# Shaping a minibinder against a Fusobacterium EIIA protein

The target was the EIIA component of the ascorbate-specific phosphotransferase system from Fusobacterium, or possibly one domain of it.

Target sequence: MGIKDILGDKIQVVEKIETWEKAIEIGAQPLINSGKIKFGYVKSMIENIKNLGPYIILIPGVAMPHARPDENVLESSLSLLKVNEGVKFSENTDKVYLLFCLAAKDSSSHIEIIEKLADILGDEEKIEKLITSKTIGELKNNL

The site ran from the target's Leu52, Tyr55 and Arg68, across a hydrophobic stretch around Leu58, to His110, Ile114 and Ala118 and an acidic edge spanning Asp119 to Glu125. The starting design, a 71-residue minibinder, laid its first helix along this surface, with support from its second and third.

Starting sequence: NTLTEEEKEEALNYLYNTMTIVFAKKFISLRKKGASEEKVERTRERAKRFFELYKEEDVEGMRELREAVLQ

A model of the two together, with the target as the first chain:
């Protein structure tokens, strides 16, 4: 089972988003719409970033927004939002183009998701192709 | 708007565990593809450093290494 199967239809491409808070909300919306999380989890992700800064940036251009498992997570899940113009999480950080929103139901149920995500994030050529994808078709073809 | 120290550590530990795995997979991928010896060794050293810091639960050390990697 690959990352495309985990993501399913929870993949979006948008041109521009004004704020990182809105990027988190938009990126997590497919998780809400598919019954994987409640809105309280989105609030938790935003509060973590406000408290800790943009700690969720894993590699240049790529972030993994997340929060602790709690009652707002109904099933472990992952979504992908590509923001073509990028979004800044602070004045001192470079733009993020790929947001992988992660929800874990408990402390161990997400291990397979993280392993499959790490396969993508460890592949420089694939990351470059994903960041340069501009349409949903291109993004899906490069996953 | 205020996280406890335990909540902060949990969020950071989650991220750093992910980064440890990412750099391990990056090392394997670069070696398999025949990347330059310098790039492979640099990536190996970063994967090793993340793993060691994670194993020792050195949260500040992992934060510093993450910042260096993102430069």
């Amino acid at each position: 089972m690959g990352i495309k199967d985990i993501l399913g239809d929870k993949i979006q491409v948008v041109e521009k988003i004004e704020t990182w808070e809105k990027a988190i909300e938009i990126g997590a919306q497919p998780l809400i719409n598919s019954g994987k999380i409640k809105f309280g989890y989105v609030k938790s992700m935003i509060e973590n970033i406000k408290n800790l800064g943009p700690y969720i940036i894993l590699i240049p251009g790529v972030a993994m927004p997340h929060a602790r498992p709690d009652e707002n997570v109904l099933e472990s899940s992952l979504s992908l939002l590509k923001v073509n113009e990028g979004v800044k999480f602070s004045e001192n950080t470079d733009k993020v183009y790929l947001l992988f929103c992660l929800a874990a139901k408990d402390s161990s149920s997400h291990i397979e998701i993280i392993e499959k995500l790490a396969d993508i994030l460890g592949d420089e050529e694939k990351i470059e192709k994903l960041i340069t994808s501009k349409t949903i078709g291109e993004l899906k073809n490069n996953l | 708007n205020t996280l406890t120290e335990e909540e902060k550590e949990e969020a950071l530990n989650y991220l750093y565990n992910t980064m440890t795995i990412v750099f391990a997979k990056k090392f394997i991928s670069l070696r398999k593809k025949g990347a330059s010896e310098e790039k492979v060794e640099r990536t190996r050293e970063r994967a090793k450093r993340f793993f060691e810091l994670y194993k020792e639960e050195d949260v500040e050390g992992m934060r510093e290494l993450r910042e260096a990697v993102l430069q």

Structures were predicted, and each verdict on binding came from scoring them rather than from measurement. Every trial made one substitution in the best binder so far, called the working design.

## Arg68 and the ends of the first helix

The first trial, E10K, lowered predicted affinity. The binder's Glu10 had packed against the target's Arg68 and formed a salt bridge with it. Lysine put a positive charge beside that arginine, probably turning attraction into repulsion, and was not kept.

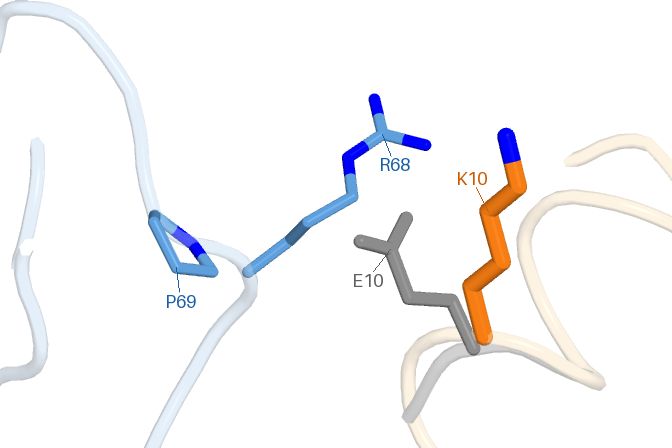
E10K near the target's Arg68 and Pro69, with the old side chain gray, the new one orange and target residues blue. Dashes in these pictures mark polar contacts in a single prediction; the text counts only contacts that most of the models share.

E7R, one helical turn earlier, also scored below the working design. Glu7 had made its own salt bridge to the target's Arg68, whereas the new arginine lay against it with like charges close together. The binder's Leu3 also lost its contacts with the target's Asn51 and Leu52. Small packing gains elsewhere apparently did not compensate, and Glu7 stayed.

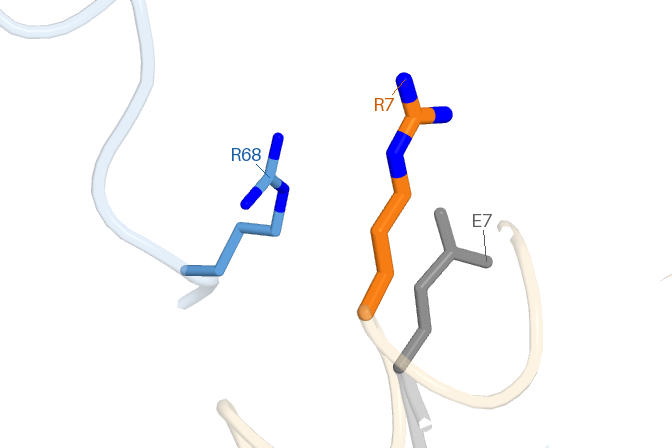
E7R beside the target's Arg68.

With S29N, toward the far end of the helix, predicted affinity rose. Serine had only grazed the target's Gly122, but the longer asparagine reached its backbone with a hydrogen bond. That bond came and went in later models, so it was a tentative explanation. Asn29 entered the working design.

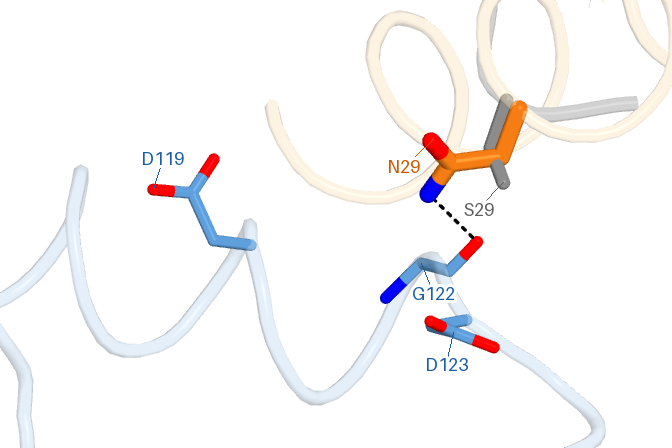
S29N with the target's Asp119, Gly122 and Asp123.

E7Q was predicted to destabilize the complex severely and was discarded. Glutamine has nearly the shape of glutamate but no charge, and it made only glancing contact with the target's Arg68 where Glu7 had formed a salt bridge. Together with E7R, this suggested that the negative charge itself mattered here.

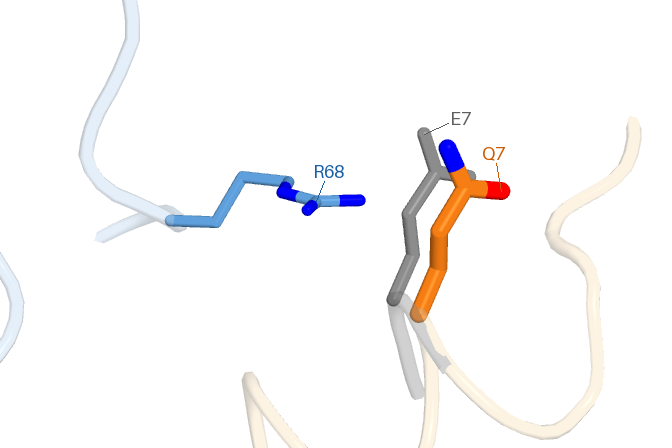
E7Q next to the target's Arg68.

## Between His110 and the Tyr55 loop

N17E scored above the working design and was carried forward. Asn17, midway along the first helix, had scarcely reached the target's His110 and Ile114. Glutamate formed a hydrogen bond with His110, plausibly because its extra methylene brought a good acceptor within range of the imidazole ring.

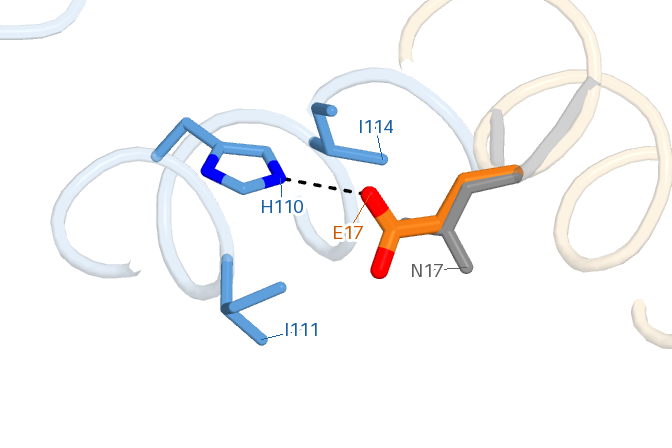
N17E among the target's His110, Ile111 and Ile114.

Predicted affinity fell with E10Y, so Glu10 remained. In this comparison the glutamate simply packed against the target's Arg68, while tyrosine touched both Arg68 and Pro69. The broader contact did not explain the decline, though a bulky ring may have fitted this polar spot poorly.

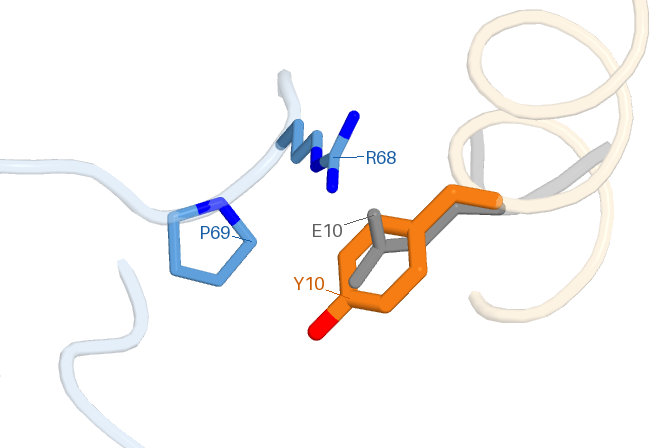
E10Y alongside the target's Arg68 and Pro69.

The next substitution, E17M, was predicted to destabilize the complex and was dropped. Methionine gave up the hydrogen bond from Glu17 to the target's His110 and only brushed His110, Ile111 and Ile114. Despite the nearby isoleucines, it seemed to find too little packing to replace the polar interaction.

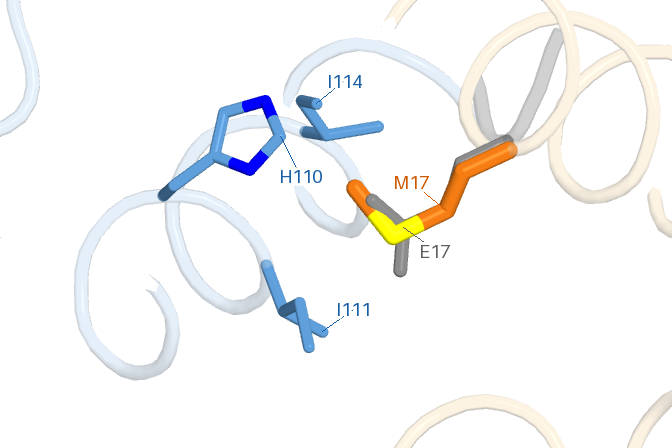
E17M with the target's His110, Ile111 and Ile114.

L12H sent predicted affinity sharply down. Leu12 had rested on the target's Tyr55, while histidine packed on Leu52 instead. Farther along, the binder's Thr18 lost contact with the target's Leu58, and its Lys25 no longer packed on Glu115. A flat, polar ring was probably a poor substitute for leucine against the tyrosine, and Leu12 was retained.

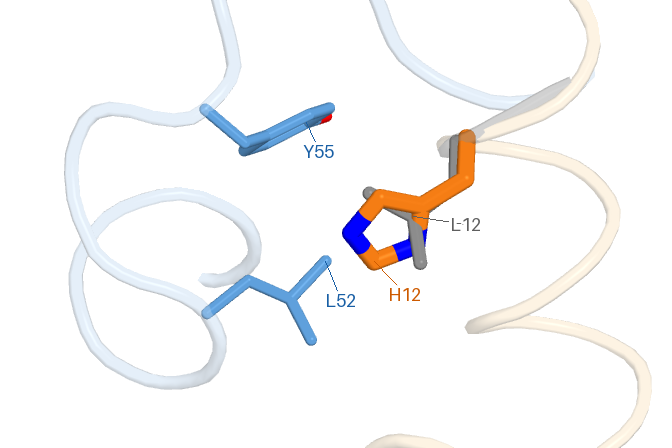
L12H near the target's Leu52 and Tyr55.

L15T was predicted to stabilize the complex and joined the working design. Leu15 had packed on the target's Tyr55, Ile56 and Leu58. Threonine let go of Ile56 but still touched the other two, and it added a hydrogen bond to the Tyr55 backbone. Its hydroxyl and methyl groups may have suited a loop that offered backbone polarity beside hydrophobic side chains.

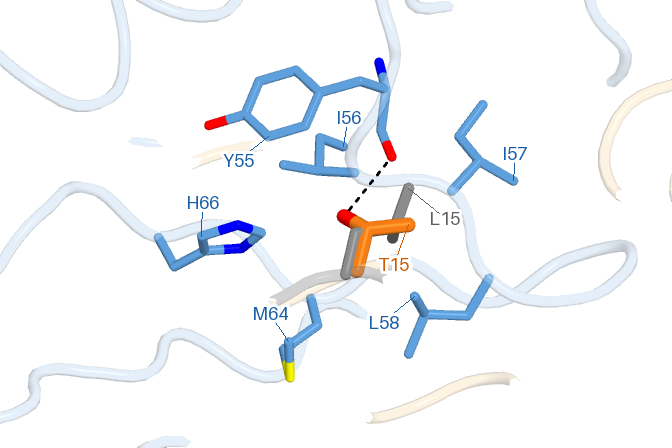
L15T with the target's Tyr55, Ile56, Ile57, Leu58, Met64 and His66.

## The acidic edge and the Leu52–Arg68 patch

K26M scored far below the working design and was set aside. Lys26 had packed on the target's Gly122 and Glu124, forming a salt bridge with the latter. Methionine settled against Ala118 and Leu121 instead, and the binder shifted, breaking the distant salt bridge between its Glu7 and the target's Arg68. The new hydrophobic contacts may have drawn the helix out of position.

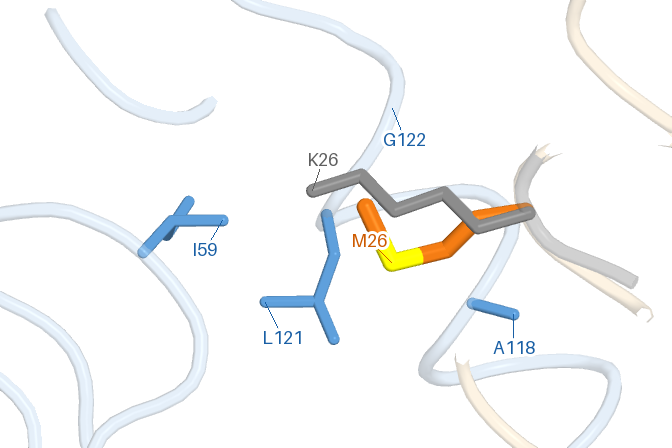
K26M with the target's Ile59, Ala118, Leu121 and Gly122, the old binder laid onto the new pose.

A11I raised predicted affinity and was adopted. Ala11 had packed only on the target's Tyr55, while isoleucine reached Asn48, Leu52 and Arg68 as well and preserved a backbone hydrogen bond to the target's His66. The branched side chain appeared to fill space that alanine had left empty, outweighing the binder's loss of Leu3 packing on Asn48 and Asn51.

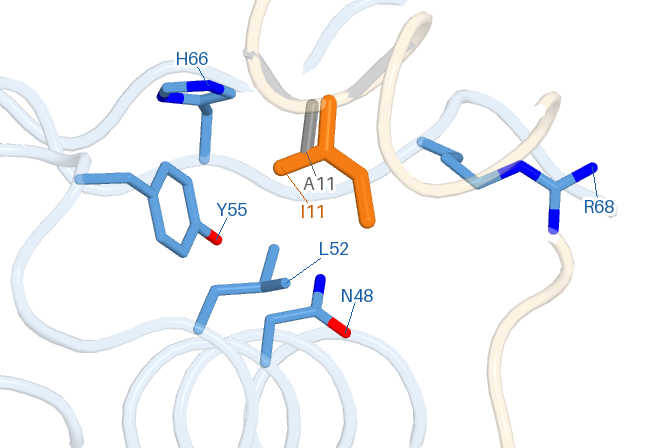
A11I amid the target's Asn48, Leu52, Tyr55, His66 and Arg68.

K26E left predicted affinity about level, and Lys26 stayed. Glutamate still packed on the target's Gly122 but lost lysine's contact and salt bridge with Glu124. Since even charge reversal was tolerated, that bridge alone could hardly account for the methionine result. The position more likely favored a hydrophilic side chain that stayed by Gly122.

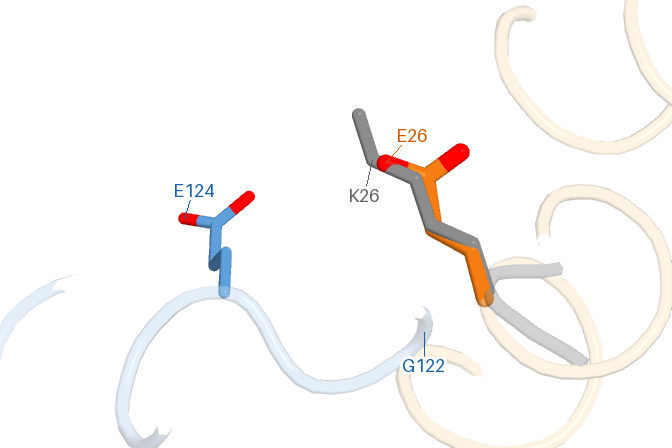
K26E beside the target's Gly122 and Glu124.

E10I scored about even with the working design and was not taken up. Isoleucine kept Glu10's packing on the target's Arg68 without the salt bridge, while the binder's Ile11 lost touch with Leu52. The negative charge thus seemed dispensable here, and the earlier declines were more plausibly due to lysine's positive charge and tyrosine's bulk.

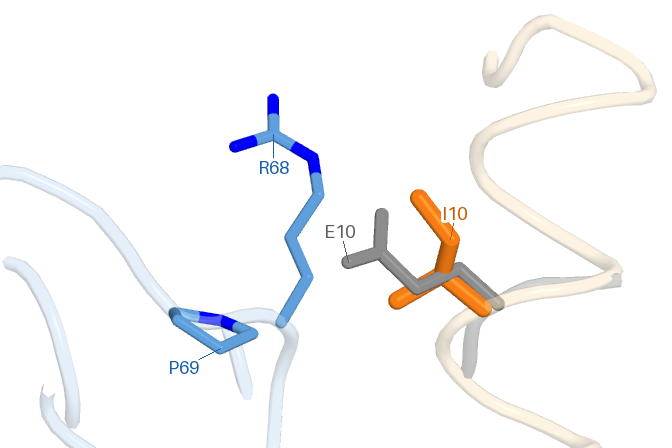
E10I near the target's Arg68 and Pro69.

Predicted affinity held roughly steady with K8R, leaving Lys8 in place. Both side chains packed on the target's Leu52. Each has an aliphatic stem leading to a charged tip, and that shared stem probably supplied the contact.

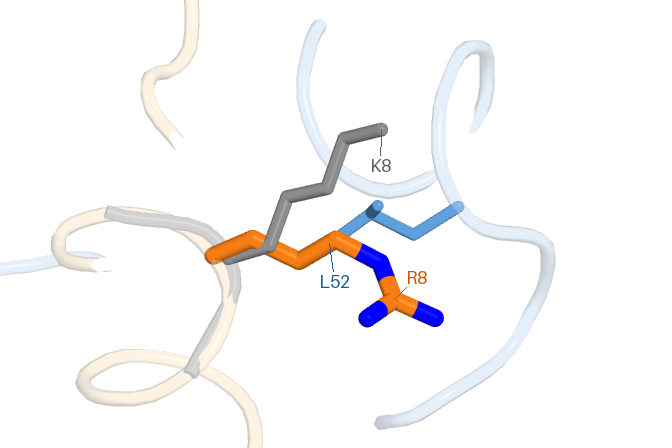
K8R against the target's Leu52.

## The middle of the site and the third helix

E17L brought a steep fall in predicted affinity and was rejected. Leucine packed on the target's Ile114 but could not reproduce Glu17's hydrogen bond to His110. The binder's Thr15 also lost contact with the target's Leu58, and its Arg66 loosened from Pro54 and Tyr55, although its Val59 gained contact with Ile111. Glutamate had now outscored asparagine, methionine and leucine, supporting a need for a hydrogen-bond partner with enough reach.

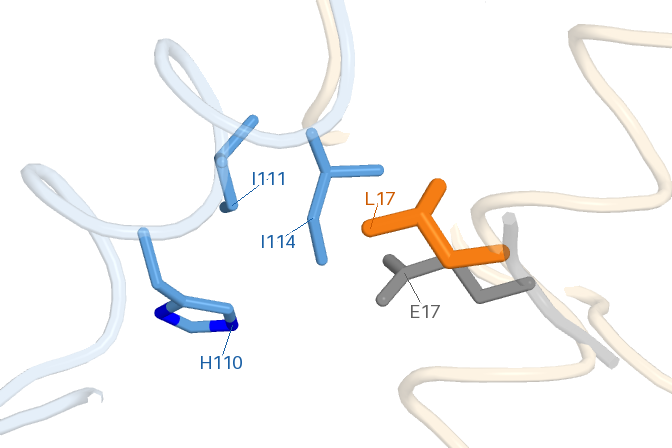
E17L with the target's His110, Ile111 and Ile114.

Y14M was predicted to leave the complex about as stable as before, so Tyr14 was kept. Tyrosine had packed on the target's His66, Pro69, Ala104 and His110. Methionine retained both histidines and exchanged the other contacts for Leu102, suggesting that a sizeable flexible side chain could stand in for the ring.

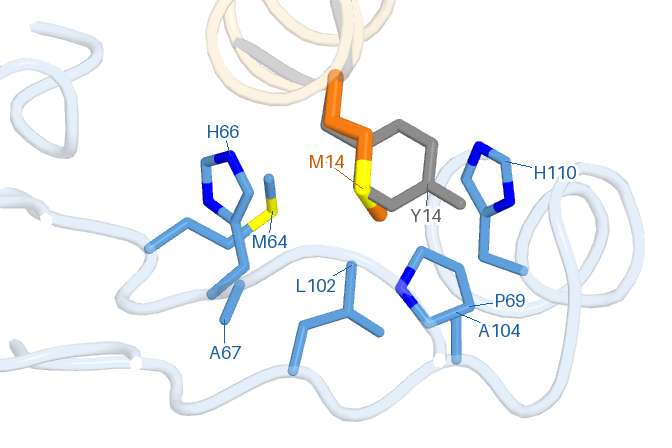
Y14M among the target's Met64, His66, Ala67, Pro69, Leu102, Ala104 and His110.

L70Y, on the third helix, scored below the working design and went no further. Leu70 had packed on the target's Ile57 and Ile59, whereas tyrosine lay on Ile59 and Pro60. The binder's Met19 gained contact with Ile59, but its Thr18 lost Leu58 and its Lys39 lost a salt bridge to Glu124. The larger ring may have disturbed how the helices sat on the target.

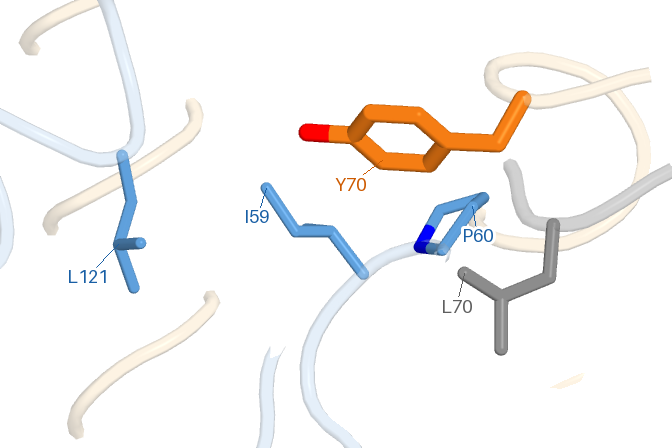
L70Y with the target's Ile59, Pro60 and Leu121, the old binder laid onto the new pose.

T15W made no clear difference to predicted affinity and was not carried forward. Thr15 had hydrogen-bonded to the target's Tyr55 backbone and packed on Leu58. Tryptophan made no consistent target contact, and the binder took a different pose. The contacts did not explain the tie, which gave no evidence that tryptophan fitted the original arrangement.

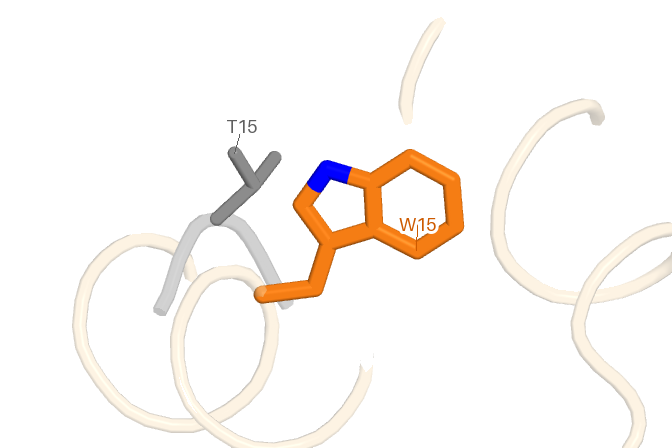
T15W with the old binder laid onto the new pose and no target residue close enough to draw.

I21V scored on a par with the working design, which kept Ile21. Both residues packed on the target's Ala118, so isoleucine's extra carbon appeared to contribute little.

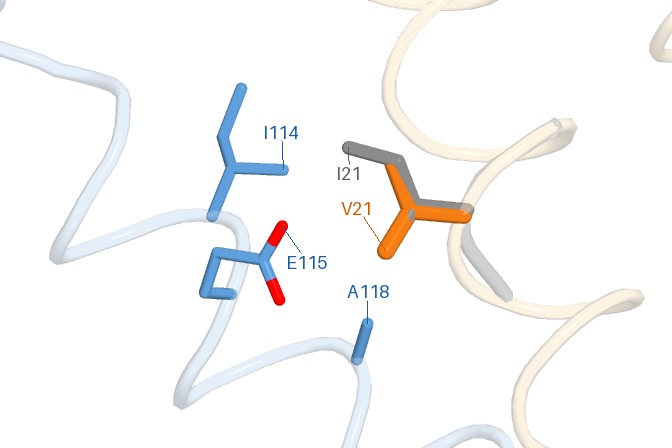
I21V near the target's Ile114, Glu115 and Ala118.

## The design and its site

The best design combined A11I, L15T, N17E and S29N. It scored far above the starting design, and its interface was predicted with confidence.

Final sequence: NTLTEEEKEEILNYTYETMTIVFAKKFINLRKKGASEEKVERTRERAKRFFELYKEEDVEGMRELREAVLQ

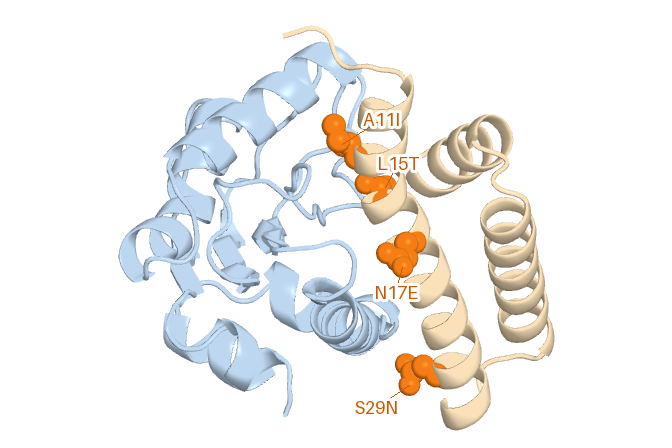
The whole final complex, with the target pale blue, the binder pale orange and side chains that differ from the start as orange spheres.

The predictions favored a long helix that combined close hydrophobic packing with well-placed polar groups. On the binder, they favored glutamate at position 7 for the target's Arg68, a branched hydrophobic residue at 11 to fill the Leu52–Tyr55 patch, and leucine at 12 against Tyr55. Threonine suited position 15 by reaching the Tyr55 backbone, and glutamate suited 17 by reaching His110. Asparagine was preferred to serine at 29, although its bond to Gly122 was absent from the final model, and leucine to tyrosine at 70, against Ile57 and Ile59. The binder's Thr18, Met19 and Val22 covered the hydrophobic center, while its Lys25, Lys33 and Lys39 paired with the acidic edge, but none of these was varied.

Similar side chains were tolerated at binder positions 8 and 21, as were isoleucine at 10, methionine at 14 and glutamate at 26. The predictions argued against positive charge beside the target's Arg68, loss of the acid at 7, tyrosine at 10, histidine at 12, and hydrophobic replacements at 17 or 26.